# Designing an antibody Fv against a GCN5-related N-acetyltransferase

The target, a GCN5-related N-acetyltransferase from Thermobaculum terrenum: MPEEVRGEKVLLRPYREEDAPALWEAIEESRRDLEPWLPWVRSYDRPDVALEFVIRHKARWLLREDLTMGIFDPSTGRLLGGTGLHRIDWTTRKFEIGYWLRSSAQGKGYVTDAVRALTRTAFDLFDAARVEIRMDARNERSRRVPERLGFTHEATLRRNMRDGDGHLRDTHVYALIREEYERLPWRGSSAGTLPATS

The starting heavy (HC) and light (LC) chains, each numbered sequentially: VH: EVQLVQSGAEVKKPGESLKISCKGSGYTDKYVLIGWVRQMPGKGLEWMGIIVIEFSVTRYSPSFQGQVTISADKSISTAYLQWSSLKASDTAMYYCARSDVKLRGFDFWGQGTLVTVSS VL: DIVMTQSPDSLAVSLGERATINCKSSQSLYFKADGKNLLAWYQQKPGQPPKLLIYWGSKRASGVPDRFSGSGSGTDFTLTISSLQAEDVAVYYCQQSLVPNYTFGQGTKVEIK

Structure prediction before any mutation:
Amino acid sequence: MPEEVRGEKVLLRPYREEDAPALWEAIEESRRDLEPWLPWVRSYDRPDVALEFVIRHKARWLLREDLTMGIFDPSTGRLLGGTGLHRIDWTTRKFEIGYWLRSSAQGKGYVTDAVRALTRTAFDLFDAARVEIRMDARNERSRRVPERLGFTHEATLRRNMRDGDGHLRDTHVYALIREEYERLPWRGSSAGTLPATS
Amino acid sequence: EVQLVQSGAEVKKPGESLKISCKGSGYTDKYVLIGWVRQMPGKGLEWMGIIVIEFSVTRYSPSFQGQVTISADKSISTAYLQWSSLKASDTAMYYCARSDVKLRGFDFWGQGTLVTVSS
Amino acid sequence: DIVMTQSPDSLAVSLGERATINCKSSQSLYFKADGKNLLAWYQQKPGQPPKLLIYWGSKRASGVPDRFSGSGSGTDFTLTISSLQAEDVAVYYCQQSLVPNYTFGQGTKVEIK
């Protein structure tokens, strides 16, 4: 298991317990921007929820069920947001990428860089057959990330789930399959080419 | 050195509840992963599930999901395997084993707990 | 789930001779990120709990005699006992540890011929 995933602008790593205060602060700063899109944000109603999240996801990491990571600035160590490989199916080799960014870190390409690095990790290290990104169909900012990275819009699932206010919403499904990934111009730029057995 | 000591043999009737234990000592890793393994009489080893003791986070084999409960009390370094209603087909030897985080193998095993369920 | 299939189901070998046990998985156990095959071998002597022999497909566990070796990669693995001793009479199991459904093979019984 990699301890870190490096992008061009960001460092991705699992949370440590000592990150819990920074995680709480990042969610508190960003609540207004995140709640419309991310139902789980409402459950962060007190600081110790952040520690409980970190602890639980350390265990899921050990079991390889969920690879939740913080997005960090490598020069300052500042927590910029969250991402990870979720709903992992090791038999199919299917992974889902989720992400959020703290409000003060928006507009600097951090999520696109994080998702690019995670996509490489999934395909090159974990032998992914398929990587998915899902979002509320109204969330244009989130949608641009897979679009920039060459993911295919496979579906819009109508009335797929409820949003944070309890209203039914539609969900876009973007995916990248191995054959498409192998043709992308960015797959080898910073990661280099690894031998199959090196 | 890691040691796992299991609770003693049990003789039960169908429909009764049971909770067996696996107490560990000598752990050097920060996080402890304990698996439960069933061996029916004359049969092979079957993985039932695993728990991360410090967080009580579990994963079950599909064959055992909903059939047993795996739990832990981290304050006494103990994992548990529990049935709410035993069946005669639960008659087996039950082992706990520590999974090393790096090796991903069961490098230390308890002595086993024989559970006999009969009328 | 990853299915683990051992062959043969039983094996009778003369003292001092080679015993070979095969294990096949339904998918590759090679984990590129760690550069390891996540396959273990266990020995279970009559009346005893299992004991770890081999991990990562080929690495001998501490205290395990040199006559035990593991080889193979991906989906096909072999446990070899180069010179069978009387104390090696046991059932041998392979197990994958790639994902939490850490399935075992059905076991191979080794006896003295």

All structures and outcomes here are computed predictions, untested by experiment.

## HC Phe55 to Tyr, LC Lys32 to Leu, LC Asp34 to Tyr

What happens when CDR-H2 gains a hydroxyl and CDR-L1 loses two charges? The variant comes out behind the starting design in the prediction. HC Tyr55 still packs on target Ile55 and Ala59, but LC Leu32 cannot keep the salt bridge to target Asp127, and LC Tyr34 loses the hydrogen bond to target Met1's backbone.

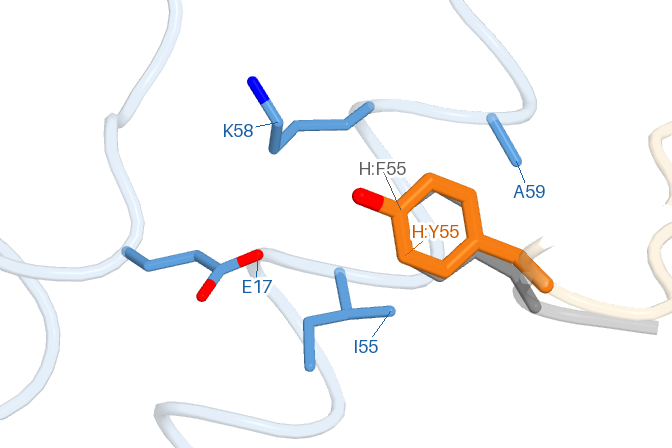
HC Phe55 to Tyr near target Ile55 and Ala59, with the old side chain gray, the new orange and the target blue. Each close-up shows one of several predicted models, with close polar atoms joined by dashes; a bond that most other predictions lack is treated as absent in the text.

## LC Asp34 to Tyr, LC Leu98 to Phe

Do aromatic rings suit CDR-L1 and CDR-L3? The predicted effect is positive, and this becomes the working design. LC Phe98 keeps its backbone hydrogen bond to target Arg64 and adds packing on target Trp90, a plausible source of the gain. This time LC Tyr34 retains the bond to target Met1. The salt bridge to target Asp127 disappears again, so it seems dispensable.

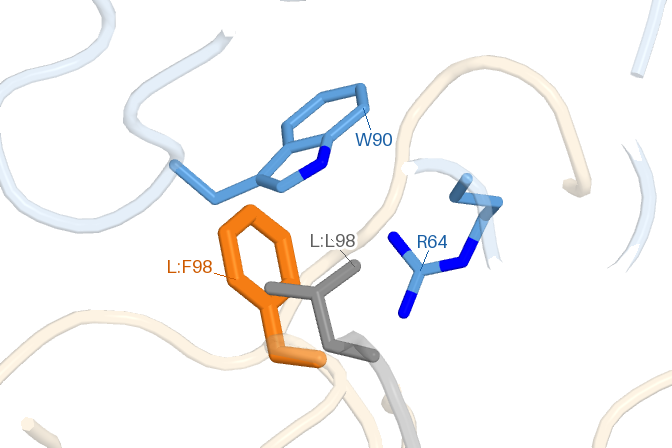
LC Leu98 to Phe beside target Arg64 and Trp90.

## HC Ile50 to Arg, LC Pro100 to Lys

Can CDR-H2 and CDR-L3 take long, positive side chains? These mutations are expected to reduce affinity sharply. HC Arg50 forms a salt bridge with target Glu65, but LC Lys100 makes no lasting contact, and HC Val52 and HC Val57 leave target Ala59. The new ion pair apparently cannot repay the disturbed packing.

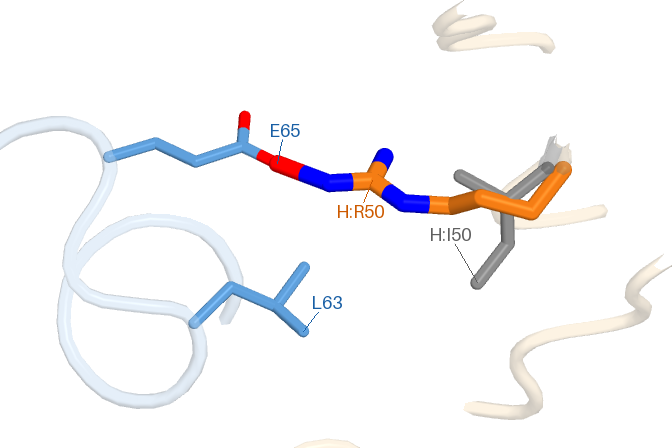
HC Ile50 to Arg near target Leu63 and Glu65, with the old binder overlaid on the new pose.

## HC Tyr31 to Asp, HC Leu103 to Ser, LC Pro100 to Gln

What if three loops become more polar? The prediction puts this variant behind. HC Asp31 in CDR-H1 loses tyrosine's hydrogen bond to target Lys58 and only grazes target Leu62. HC Ser103 gives up packing on target Arg64, and LC Gln100 finds no partner.

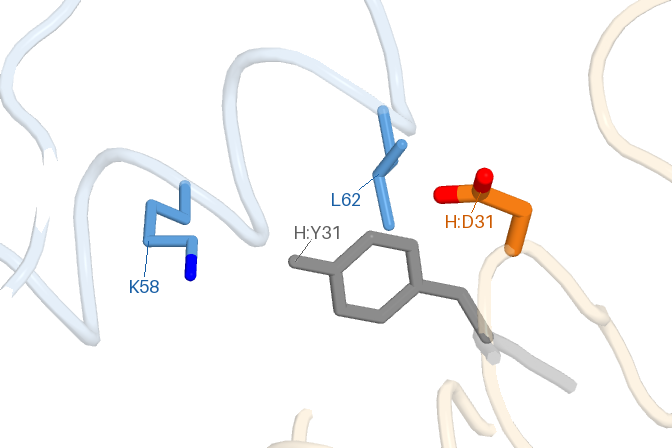
HC Tyr31 to Asp beside target Lys58 and Leu62.

## HC Phe55 to Leu, LC Phe31 to Leu, LC Ser97 to Lys

Can leucines replace rings while CDR-L3 gains a charge? The predicted effect is negative. HC Leu55 keeps its packing partners, and LC Lys97 keeps the backbone bond to target Arg64. The clearer loss is in CDR-L1, where LC Phe31 spanned target Met1, Trp90 and Phe126, and leucine reaches only the last.

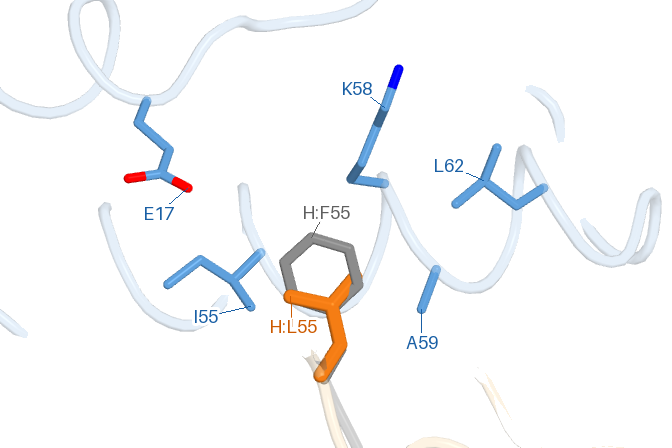
HC Phe55 to Leu near target Ile55, Lys58 and Ala59.

## HC Lys30 to Asn, HC Val52 to Gly, HC Arg59 to Gln

How does the heavy chain fare with two fewer charges and a glycine? It comes out far behind in the prediction. HC Asn30 removes a like charge near target Lys58, but HC Gly52 has no side chain to pack on target Ala59 and Leu63. HC Gln59 also reduces a salt bridge with target Glu65 to a hydrogen bond.

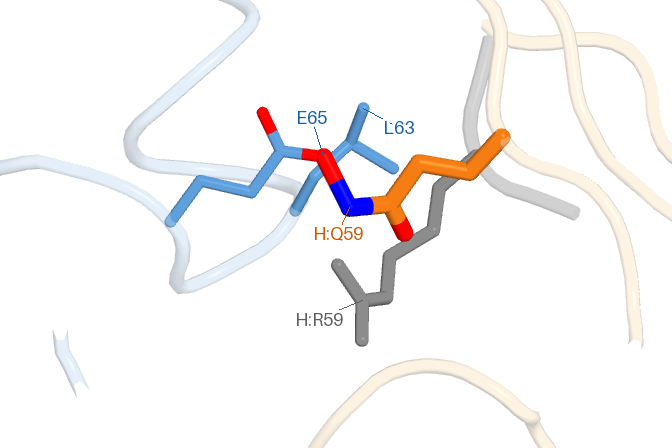
HC Arg59 to Gln beside target Leu63 and Glu65.

## HC Tyr31 to Val, HC Val52 to Ile, LC Tyr30 to Phe

Is a more hydrophobic surface useful? Here it is expected to reduce affinity. HC Ile52 adds packing on target Leu62, while LC Phe30 just brushes target Arg93. The likelier cost is HC Val31, which is short and cannot hydrogen-bond to target Lys58.

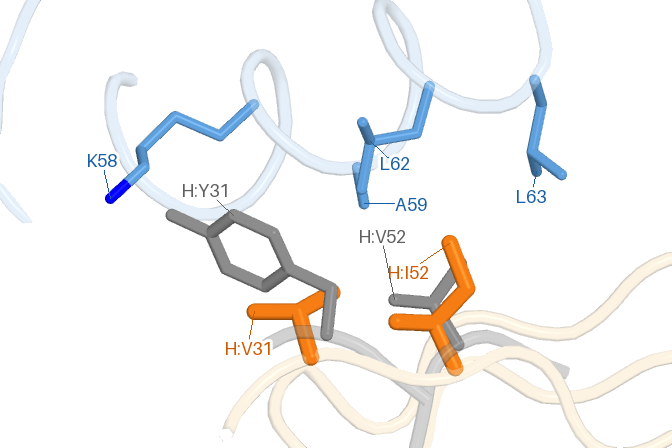
HC Val52 to Ile and HC Tyr31 to Val near target Lys58, Ala59, Leu62 and Leu63.

## HC Phe55 to Leu, LC Lys59 to Thr, LC Phe98 to Leu

What follows from removing two rings and a CDR-L2 charge? The predicted effect is strongly negative. LC Leu98 no longer packs on target Trp90, and HC Leu55 slips off target Lys58. LC position 59 makes no steady contact either way, so suspicion falls on the rings.

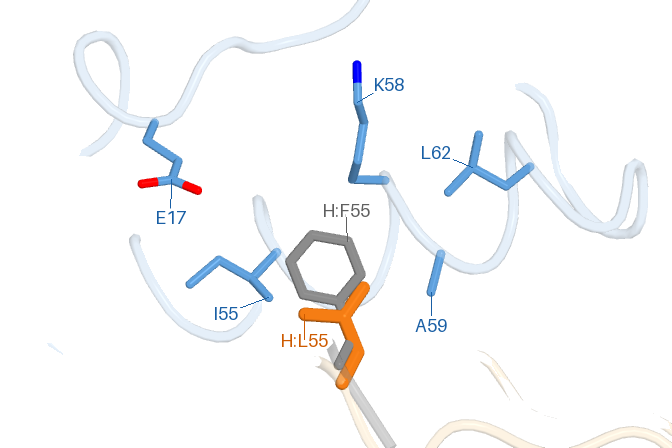
HC Phe55 to Leu near target Ile55, Lys58 and Ala59.

## HC Val52 to His, HC Phe55 to Tyr, LC Ser97 to Arg

Is there a place for larger, more polar residues in CDR-H2 and CDR-L3? The working design stays ahead in the prediction. HC His52 loses target Leu63, HC Tyr55 loses target Lys58, and LC Arg97 loses the backbone bond to target Arg64, perhaps through repulsion between the arginines.

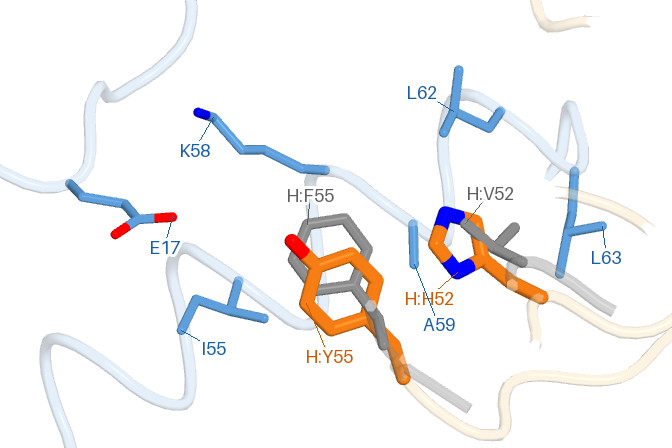
HC Phe55 to Tyr and HC Val52 to His near target Ile55, Lys58, Ala59 and Leu63.

## HC Lys30 to Gln, HC Tyr31 to Leu, HC Phe55 to Gln

Can neutral, nonaromatic residues serve in CDR-H1 and CDR-H2? Affinity is expected to fall. HC Gln30 removes the like charge near target Lys58, but that lysine also loses its hydrogen bond from HC position 31 and its packing from HC position 55. HC Leu31 still packs on target Leu62.

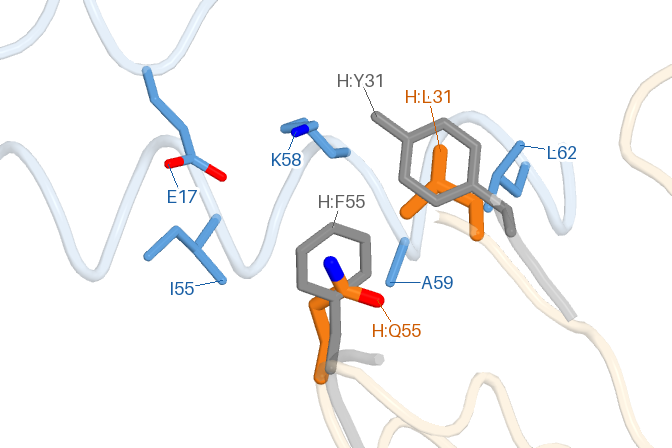
HC Phe55 to Gln and HC Tyr31 to Leu near target Ile55, Lys58 and Leu62.

## LC Gly35 to Lys, LC Val99 to Thr

What do a CDR-L1 lysine and a CDR-L3 hydroxyl do? The predicted effect is about neutral, and neither is kept. LC Lys35 finds no steady partner, and LC Thr99, shaped much like valine, packs on target Trp90 as before.

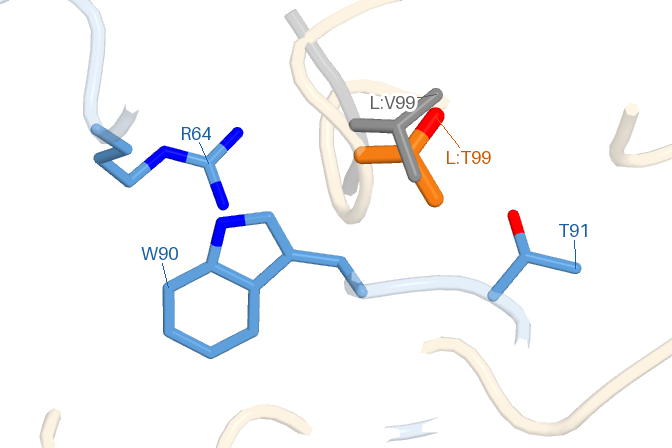
LC Val99 to Thr near target Arg64, Trp90 and Thr91.

## HC Tyr31 to Ser, LC Phe31 to Leu

What if position 31 shrinks in both chains? The variant falls far behind in the prediction. HC Ser31 loses the bond to target Lys58 and most contact with target Leu62, while LC Leu31 lets go of target Met1 and Trp90. Both rings probably supply reach that these replacements lack.

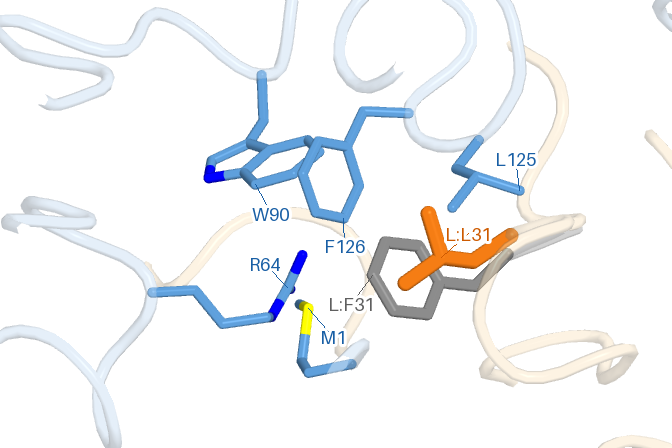
LC Phe31 to Leu near target Met1, Trp90 and Phe126.

## HC Val52 to Ile, LC Gln27 to Gly, LC Phe31 to Tyr

How does added bulk combine with a glycine in CDR-L1? The predicted effect is negative. HC Ile52 adds packing, and LC Tyr31 bonds to target Met1's backbone. However, LC Gly27 forfeits glutamine's hydrogen bond to target Trp90's backbone and its packing on target Thr91. LC Ser97 also loses its bond to target Arg64.

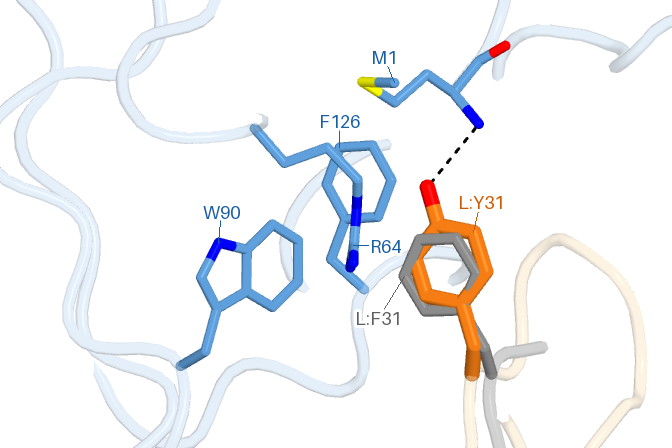
LC Phe31 to Tyr among target Met1, Arg64, Trp90 and Phe126.

## HC Tyr31 to Leu, LC Tyr30 to Ile, LC Val99 to Leu

Would aliphatic side chains suit these three loops? A large drop in affinity is expected. HC Leu31 packs on target Lys58 but cannot hydrogen-bond to it, and LC Ile30 stays out of contact. LC Leu99 keeps target Trp90, yet LC Phe98 and LC Gln27 lose their hold on it, possibly through crowding.

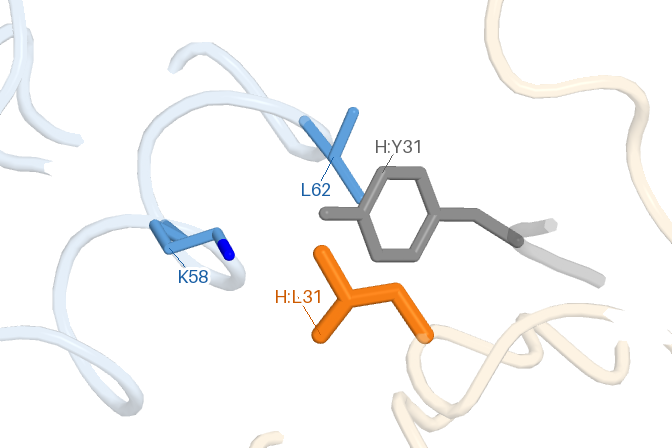
HC Tyr31 to Leu beside target Lys58 and Leu62.

## LC Lys59 to Thr, LC Val99 to Thr, LC Asn101 to Asp

Does a more negative light chain matter? The variant comes out ahead in the prediction and becomes the working design. Contacts do not explain why: LC Thr99 still packs on target Trp90, and the other two positions have no steady partners. Since threonine appeared earlier in a neutral variant, the shift in charge may be responsible.

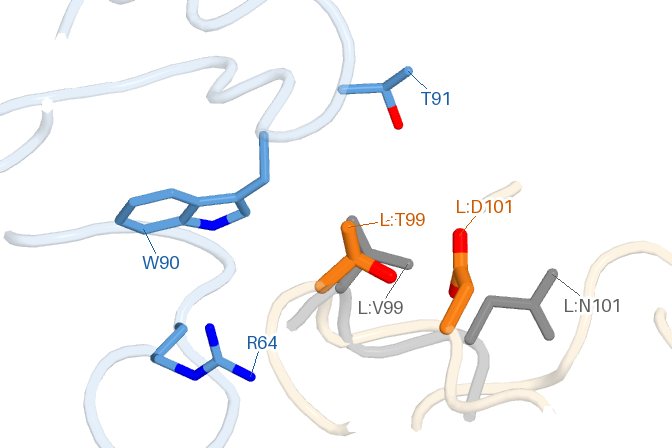
LC Val99 to Thr and LC Asn101 to Asp, with target Arg64, Trp90 and Thr91.

## HC Ser56 to Gly, HC Thr58 to Ala, LC Thr99 to Asp

What about trimming CDR-H2 and adding an acid to CDR-L3? These mutations are expected to enhance affinity, and all are carried forward. LC Asp99 packs on target Thr91 instead of Trp90. HC Gly56 and HC Ala58 contribute little directly, but may let their loop settle, since HC Val52 gains target Leu62 and HC Arg59 gains target Leu63.

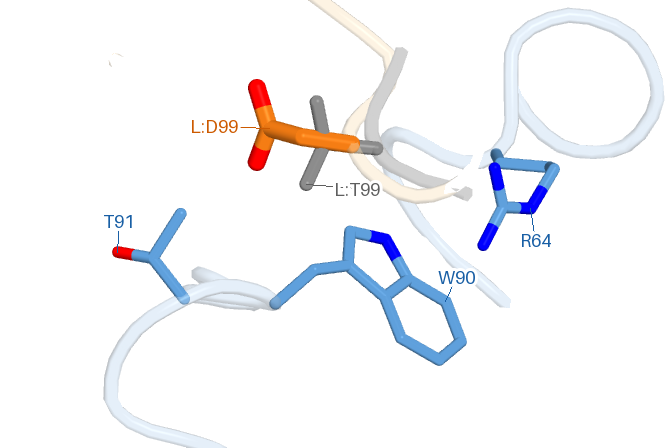
LC Thr99 to Asp near target Arg64, Trp90 and Thr91.

## LC Phe31 to Leu, LC Asp99 to Trp, LC Pro100 to Ile

Can bulk move from CDR-L1 to CDR-L3? The predicted effect is strongly negative. LC Trp99 packs on target Arg64, Trp90 and Phe126, but LC Leu31 again loses target Met1 and Trp90. LC Ile100 trades proline's contacts with target Arg64 and Trp90 for Leu63, and losing proline's rigidity may also cost.

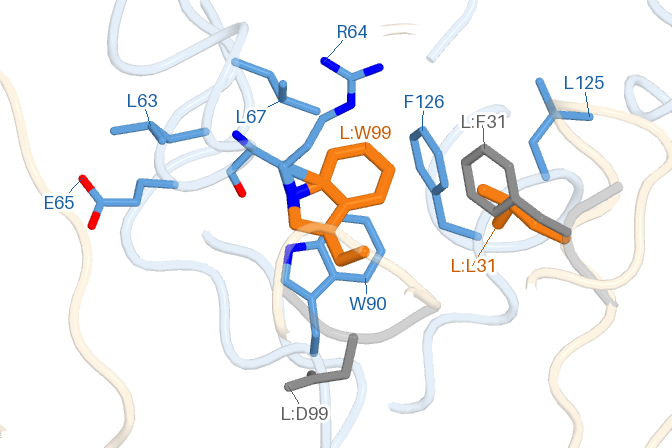
LC Asp99 to Trp and LC Phe31 to Leu near target Arg64, Trp90 and Phe126, with the old binder overlaid on the new pose.

## What this target wants from a binder

The best design overall, far ahead of the start in the prediction, is: VH: EVQLVQSGAEVKKPGESLKISCKGSGYTDKYVLIGWVRQMPGKGLEWMGIIVIEFGVARYSPSFQGQVTISADKSISTAYLQWSSLKASDTAMYYCARSDVKLRGFDFWGQGTLVTVSS VL: DIVMTQSPDSLAVSLGERATINCKSSQSLYFKAYGKNLLAWYQQKPGQPPKLLIYWGSTRASGVPDRFSGSGSGTDFTLTISSLQAEDVAVYYCQQSFDPDYTFGQGTKVEIK

It carries HC Gly56 and Ala58, with LC Tyr34, Thr59, Phe98, Asp99 and Asp101.

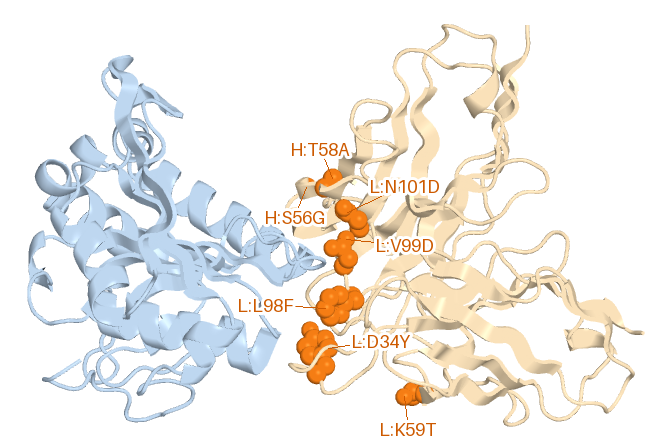
The final complex, with the target pale blue, the binder pale orange and side chains that differ from the start as orange spheres.

Mutations always came in groups, so lessons about single positions are inferences. Against the target helix from Ile55 to Leu63, the predictions favor HC Tyr31 for both hydrogen bonding and packing, HC Phe55 for a nonpolar ring, and small hydrophobic side chains at HC 52 and 57. HC Arg59 supplies the salt bridge to target Glu65.

Around target Trp90 and Phe126, they favor rings at LC 31 and 98, supported by LC Gln27 and LC Pro100. The backbones of LC 97 and 98 hold target Arg64, and acids suit LC 99 and 101.

They disfavor replacing the key rings with smaller side chains, adding positive charge to CDR-L3, and gaining a salt bridge at the expense of hydrophobic packing.